The surface this nanobody covers is a patch of helix and loop, where aromatic side chains and a methionine lie among glycines and acidic residues. It belongs to an SMI1/KNR4 family (SUKH-1) protein from Selenomonas ruminantium.

Target sequence: MNYMELLDVNNGISDDVITAVEKEMKIKFPKEYRDFMLKYNGCEGEIGQLSYISMWKIEELEELNKSYSVEEFTPNFVYFGSDGGDMAYAFDFSAGEVSYIEFPFMSIDESDKEVLGATLDEFFMTLYKRR

Starting nanobody: QVQLVESGGGLVQPRGSLRLSCAASGFTGDLLIASWYRQAPGKEREMVSTIFPGLGKTNYSDSVKGRFTISRDNAKNTVYLHMNSLKPEDTAVYYCNAKFPGGLPWGQGTQVTVSS

Backbone model:
Amino acid sequence: MNYMELLDVNNGISDDVITAVEKEMKIKFPKEYRDFMLKYNGCEGEIGQLSYISMWKIEELEELNKSYSVEEFTPNFVYFGSDGGDMAYAFDFSAGEVSYIEFPFMSIDESDKEVLGATLDEFFMTLYKRR
Amino acid sequence: QVQLVESGGGLVQPRGSLRLSCAASGFTGDLLIASWYRQAPGKEREMVSTIFPGLGKTNYSDSVKGRFTISRDNAKNTVYLHMNSLKPEDTAVYYCNAKFPGGLPWGQGTQVTVSS
């Protein structure tokens, strides 16, 4: 099933821009996310029957994470998008392997997360399969 | 300490209007997010509307979309919920919850009653 069918995608971004964002935010993006952003610098739209995704442009991540005080409240998370409603999509760096999570914008408790996948493909497929 | 005080609730006839206010005081930074929730007797608290200043977006539950409008006046530290076309099922205690640097306070609620 092609979960990208209805998504609006942006043109890809250069490797240099991704590396600059990693340096500024002091993180290392998962390889699958980096590879996706080289092809499509974010996307937006419905995925599956019940889900919406707004994956932000990579150059917006630092400012948006500052605007939500993510480092203050949930220092192990970095937000990369939203469901167009009350839920952020984020990387969780708390374990050795980065995971992709859903987290309420109105929460300050990292345990309120829901893990959506260990890879970007799993993340998209989880959203796609929701009923 | 950040404090939120709701006001503007009351008794109103069906198809009437009310404007709720959520006044914030004691905060030292910009509003990050604000939401209105409501809780009717015997029901769970539910989201009504949220404003995301950083994203320039607003969100509404399906039950109020097209009838309610959330807004803010940053200069007065106030978030509003303008409620139009009120129905008996809108009867509830309405709560403001807002996220600021340093915290996520709740207001104490304001009662809205729409006569049946």

All structures and binding effects here are computed estimates that only experiments could confirm. Residues are numbered sequentially along each chain, not by an antibody scheme. Every replacement is in the binder, and each candidate is built on and compared with the baseline, the best design so far.

## Isoleucine at 98

What does p.Ala98Ile do in CDR3? It brings a large predicted loss. Ala98 only grazes the target's Met106, and with isoleucine no reliable pose emerges. The branched side chain may be too bulky here.

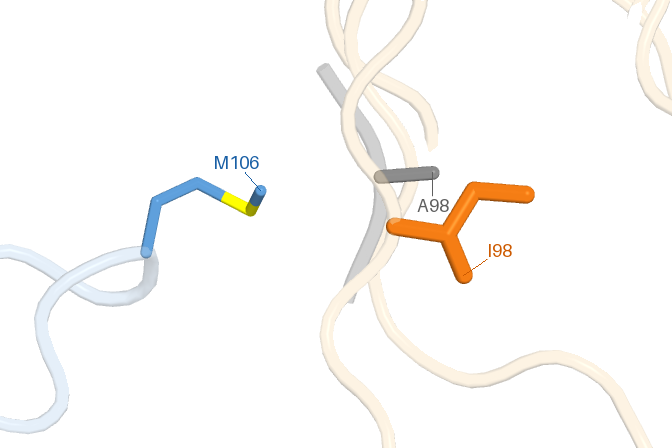
p.Ala98Ile near target Met106, with the old side chain gray, the new one orange and target residues blue. These views use one predicted model apiece and draw its polar contacts as dashes; the text goes by what most predictions agree on, which may be fewer bonds.

## Alanine at 54

Does p.Gly54Ala in CDR2 matter? Predicted affinity is essentially unchanged, and the baseline stays. Glycine brushes the target's Leu64 and Tyr68, while alanine brushes Ser67 and Tyr68. Binder Asn59 gains contacts with target Gly85 and Asp86, to no net benefit.

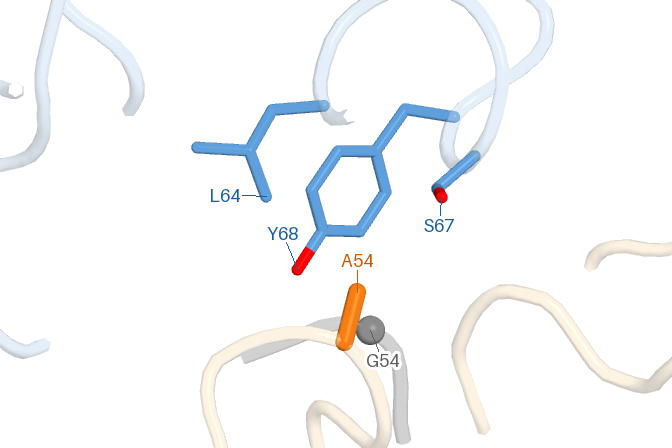
p.Gly54Ala with target Leu64, Ser67 and Tyr68.

## Serine at 59

How does p.Asn59Ser in CDR2 fare? It is a poorer predicted binder. Asparagine skims the target loop from Gly84 to Asp86, and serine hydrogen-bonds to Asp86. However, binder Phe52 and Leu55 lose their packing on target Tyr68 and Leu64 respectively, which may outweigh the new contacts.

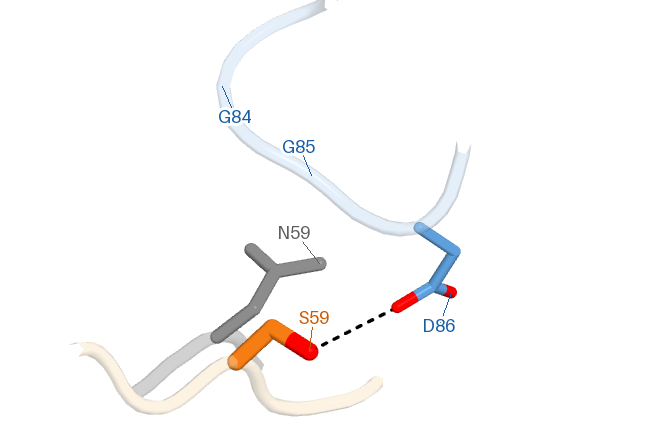
p.Asn59Ser with target Gly84, Gly85 and Asp86.

## Histidine at 52

What follows from p.Phe52His in CDR2? Predicted affinity increases, making this the baseline. Phenylalanine packs against the target's Tyr68, Gly85 and Phe105. Histidine still rests on Phe105 but hydrogen-bonds to Tyr68 and the Gly85 backbone, suggesting that a polar ring suits this partly polar site. Nearby, binder Pro53 settles against the target's helix as Leu55 loses packing there.

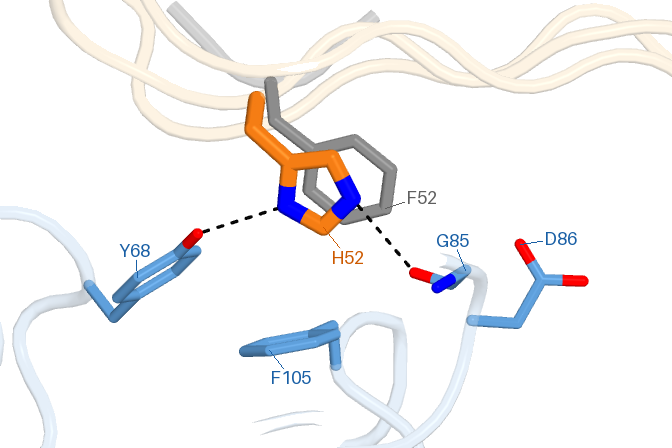
p.Phe52His with target Tyr68, Gly85, Asp86 and Phe105.

## Valine at 52, proline at 98

What about p.His52Val + p.Ala98Pro? The predicted loss is large, with no trustworthy pose. Valine cannot make histidine's side-chain hydrogen bonds, and proline constrains the CDR3 backbone near target Met106. Either could be responsible.

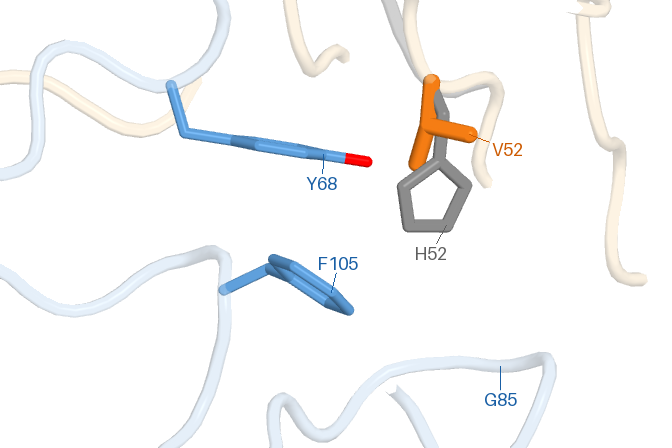
p.His52Val laid onto the earlier pose, with target Tyr68, Gly85 and Phe105.

## Lysine at 101

How does p.Pro101Lys affect CDR3? It is predicted to weaken binding. Proline just reaches the target's Glu72, and lysine skims Ser69, Glu72 and Phe73 without forming a salt bridge. Binder Asn59 also loses its hydrogen bond to target Asp86. Proline's stiffness may help shape the loop.

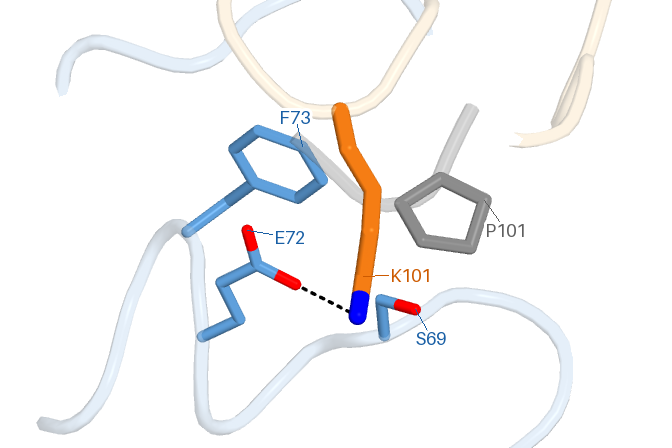
p.Pro101Lys with target Ser69, Glu72 and Phe73.

## Glutamate at 34, leucine at 59

Where does p.Ala34Glu + p.Asn59Leu lead? Predicted affinity decreases sharply, and the pose becomes uncertain. Glutamate puts a charge in CDR1 where alanine grazed target Met106, while leucine cannot reproduce Asn59's hydrogen bond to target Asp86. Their effects cannot be separated.

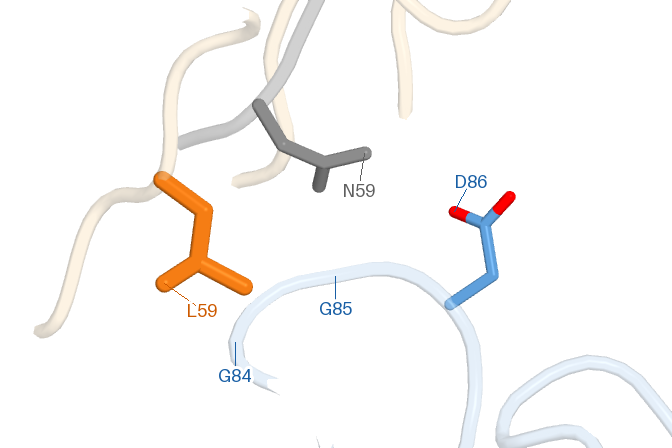
p.Asn59Leu with target Gly84, Gly85 and Asp86.

## Threonine at 59

And p.Asn59Thr alone? Predicted binding stays about level, so Asn59 remains. Threonine, also small and polar, preserves the packing on target Gly85 and the hydrogen bond to Asp86, although binder Thr50 loses its own bond to that aspartate.

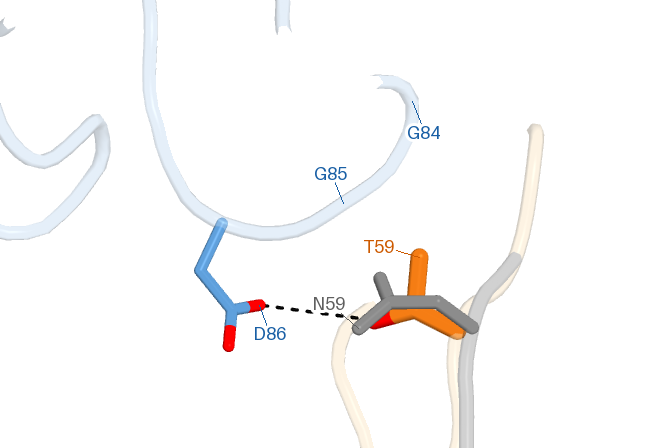
p.Asn59Thr with target Gly84, Gly85 and Asp86.

## Leucine at 102

What happens with p.Gly102Leu in CDR3? The candidate is a far poorer predicted binder, without a dependable pose. Gly102 hydrogen-bonds through its backbone to target Glu72, perhaps using a tight turn that leucine cannot easily adopt.

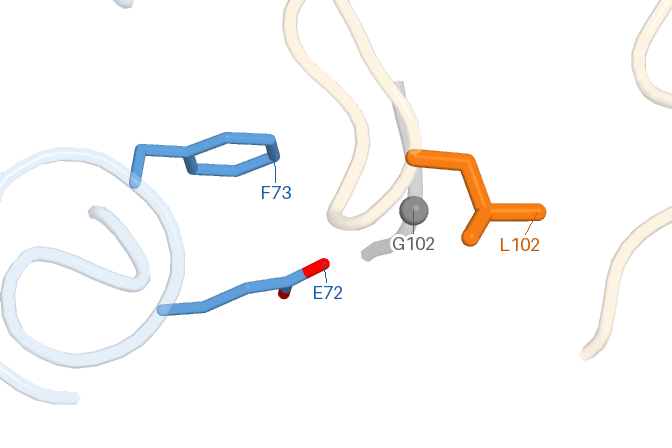
p.Gly102Leu laid onto the earlier pose, with target Glu72 and Phe73.

## Glycine at 33

What is the effect of p.Ile33Gly in CDR1? Predicted affinity decreases. Isoleucine lies against the target's Phe105 and Met106, whereas glycine only brushes Tyr68, and the binder sits differently. A hydrophobic anchor seems to have gone.

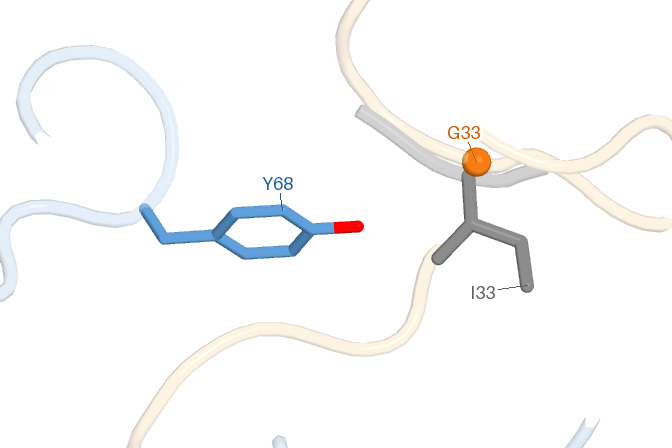
p.Ile33Gly with target Tyr68, the old binder laid onto the new pose.

## Valine at 35, alanine at 54

How does p.Ser35Val + p.Gly54Ala compare? It is a better predicted binder and becomes the baseline. In CDR1, valine turns serine's faint contact with target Met106 into nonpolar packing. Ala54 rests on target Tyr68, where glycine had no steady contact. Binder Leu32 and Leu55 gain packing, while Pro53 loses its own and Asn59 lets go of target Asp86. Alanine alone was neutral, but that was alongside Phe52, so the credit stays with the pair.

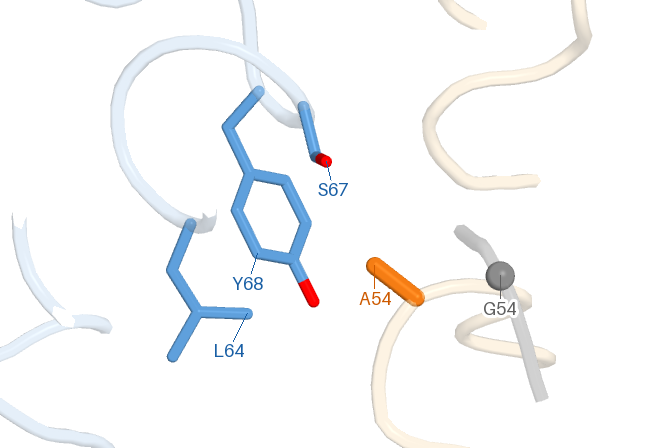
p.Gly54Ala with target Leu64, Ser67 and Tyr68.

## Phenylalanine at 104

What does p.Leu104Phe change in CDR3? The result is a predicted loss. Leucine lies along the target's Met106, Ser107 and Ile108, and phenylalanine gives up Ser107. The flat ring may follow this loop less closely.

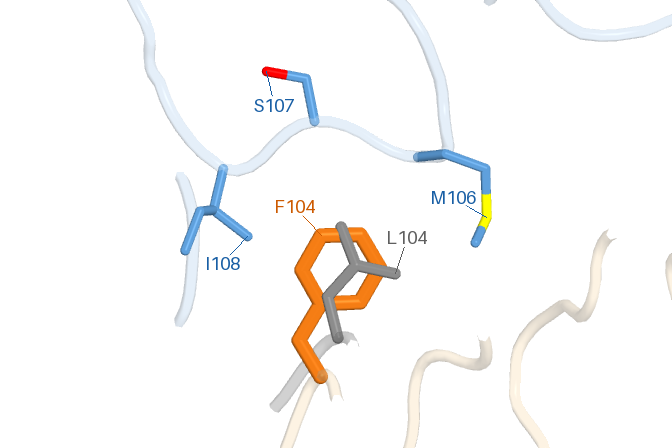
p.Leu104Phe with target Met106, Ser107 and Ile108.

## Phenylalanine at 55, tyrosine at 97

How does p.Leu55Phe + p.Asn97Tyr turn out? It is predicted to weaken binding greatly. In CDR2, leucine nestles against the target's Trp56, Leu64 and Tyr68, but phenylalanine finds no lasting contact. In CDR3, tyrosine merely grazes Met106, against which asparagine packed. Either ring, or both, may be too large.

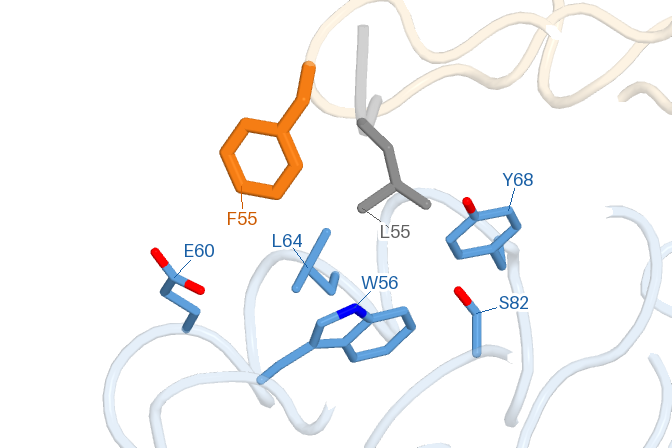
p.Leu55Phe with target Trp56, Glu60, Leu64, Tyr68 and Ser82.

## Arginine at 57, tryptophan at 99

What comes of p.Lys57Arg + p.Lys99Trp? Predicted affinity decreases steeply, and no convincing pose remains. Arginine retains the charge behind CDR2 Lys57's salt bridge to target Glu44. Tryptophan is the more drastic change, since CDR3 Lys99 lies against target Phe73 and hydrogen-bonds to the backbone of Phe105 and Ser107. Neither is tested alone.

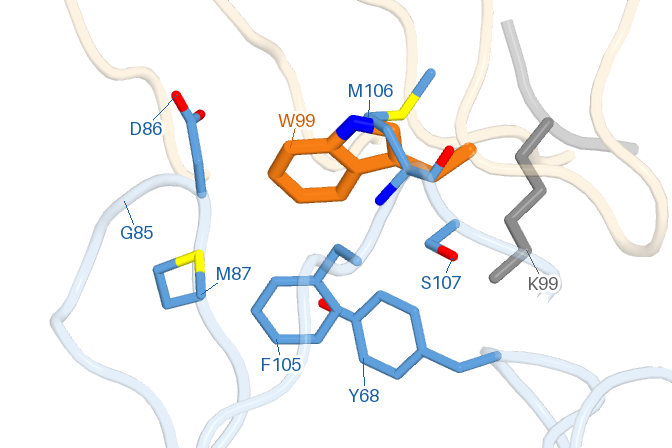
p.Lys99Trp laid onto the earlier pose, with target residues including Phe105, Met106 and Ser107.

## Isoleucine at 52, alanine at 101

What of p.His52Ile + p.Pro101Ala? This is a much poorer predicted binder, with no credible pose. Isoleucine cannot supply histidine's hydrogen bonds to target Tyr68 and Gly85, and alanine may loosen CDR3 near target Ser69 and Glu72. Both could contribute.

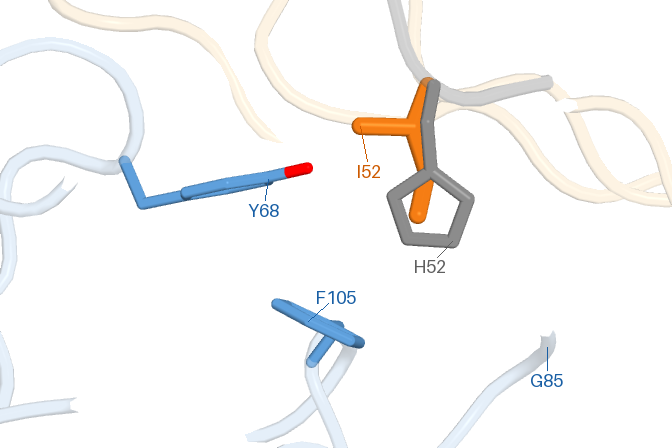
p.His52Ile laid onto the earlier pose, with target Tyr68, Gly85 and Phe105.

## Valine at 33, proline at 103

How does p.Ile33Val + p.Gly103Pro perform? A large predicted loss follows, and the pose is unresolved. Valine shortens the side chain lying against target Phe105 and Met106. Proline replaces a flexible CDR3 glycine beside target Phe73 and may distort the loop, though the cause is not isolated.

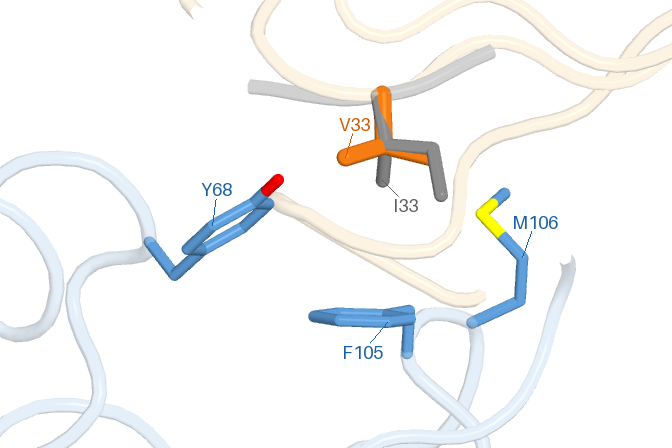
p.Ile33Val laid onto the earlier pose, with target Tyr68, Phe105 and Met106.

## Tyrosine at 100

What does p.Phe100Tyr do in CDR3? It is predicted to weaken binding substantially. Both rings only brush target Phe73, and tyrosine also skims Ile108. Binder Lys99 gains a hydrogen bond to target Tyr79, while Asn59 loses one to the Gly84 backbone and Leu104 slips off Met106. These shifts do not readily explain so large an effect.

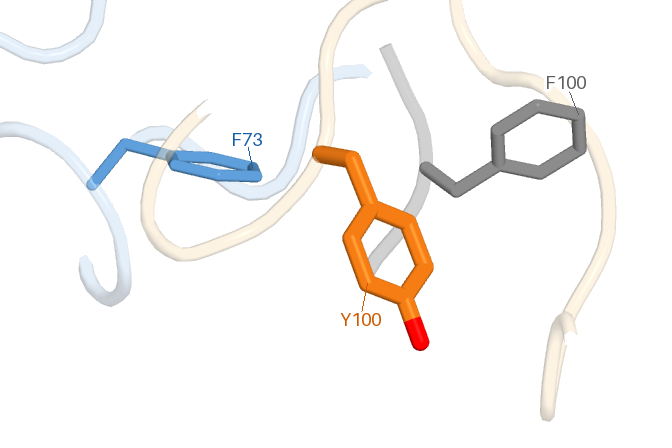
p.Phe100Tyr with target Phe73, the old binder laid onto the new pose.

## Isoleucine at 32

What does p.Leu32Ile bring to CDR1? It yields a predicted gain and is carried forward. Both isomers pack against target Tyr68, so the contacts leave the difference unexplained.

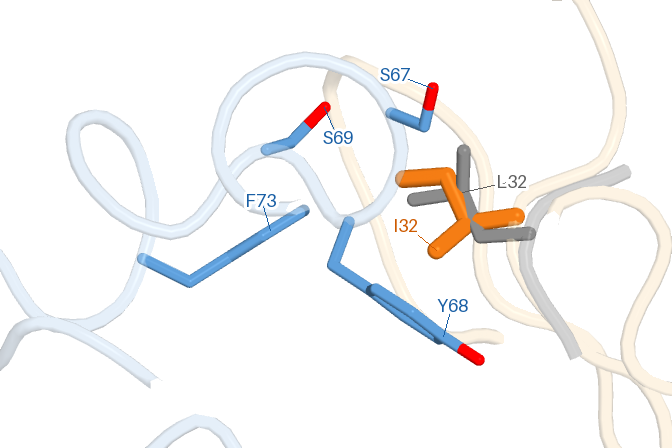
p.Leu32Ile with target Ser67, Tyr68, Ser69 and Phe73.

## The resulting design

The best design overall carries p.Leu32Ile + p.Ser35Val + p.Phe52His + p.Gly54Ala. It is a far better predicted binder than the starting nanobody, with a confidently modelled interface.

Final sequence: QVQLVESGGGLVQPRGSLRLSCAASGFTGDLIIAVWYRQAPGKEREMVSTIHPALGKTNYSDSVKGRFTISRDNAKNTVYLHMNSLKPEDTAVYYCNAKFPGGLPWGQGTQVTVSS

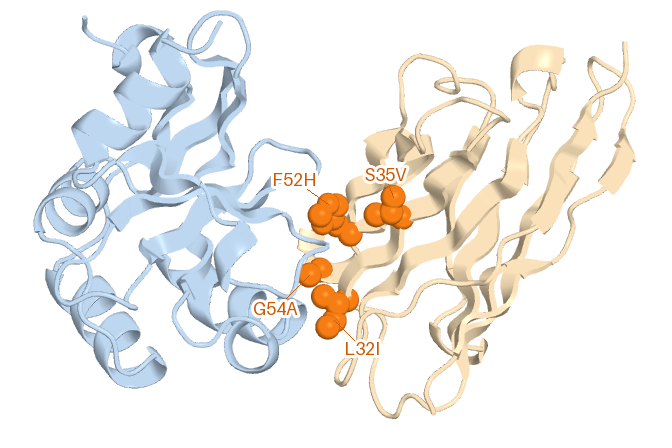
The final complex, with the target pale blue, the binder pale orange and the changed side chains as orange spheres.

## What this target wants

The predictions favor aliphatic side chains over the target's hydrophobic patches. Binder Ile32, Ala54 and Leu55 cover Tyr68, with Leu55 also reaching Trp56 and Leu64. Binder Ile33, Val35 and Leu104, joined by Asn97, gather around the target's Met106.

They also favor well-placed polar groups. Binder His52 bonds to Tyr68 and the Gly85 backbone, and Lys99 to the backbone of Phe105 and Ser107. Binder Thr50 and Asn59 hold the target's Gly84 to Asp86 loop, with threonine tolerated at 59, while Gly102 offers its backbone to Glu72.

In the binder, the predictions argue against extra bulk at 98, 102 and 104, glycine at 33, serine at 59, tyrosine at 100 and lysine at 101. Aliphatic residues at 52 and large rings at 55, 97 and 99 also look unfavorable, although that evidence comes only from paired replacements.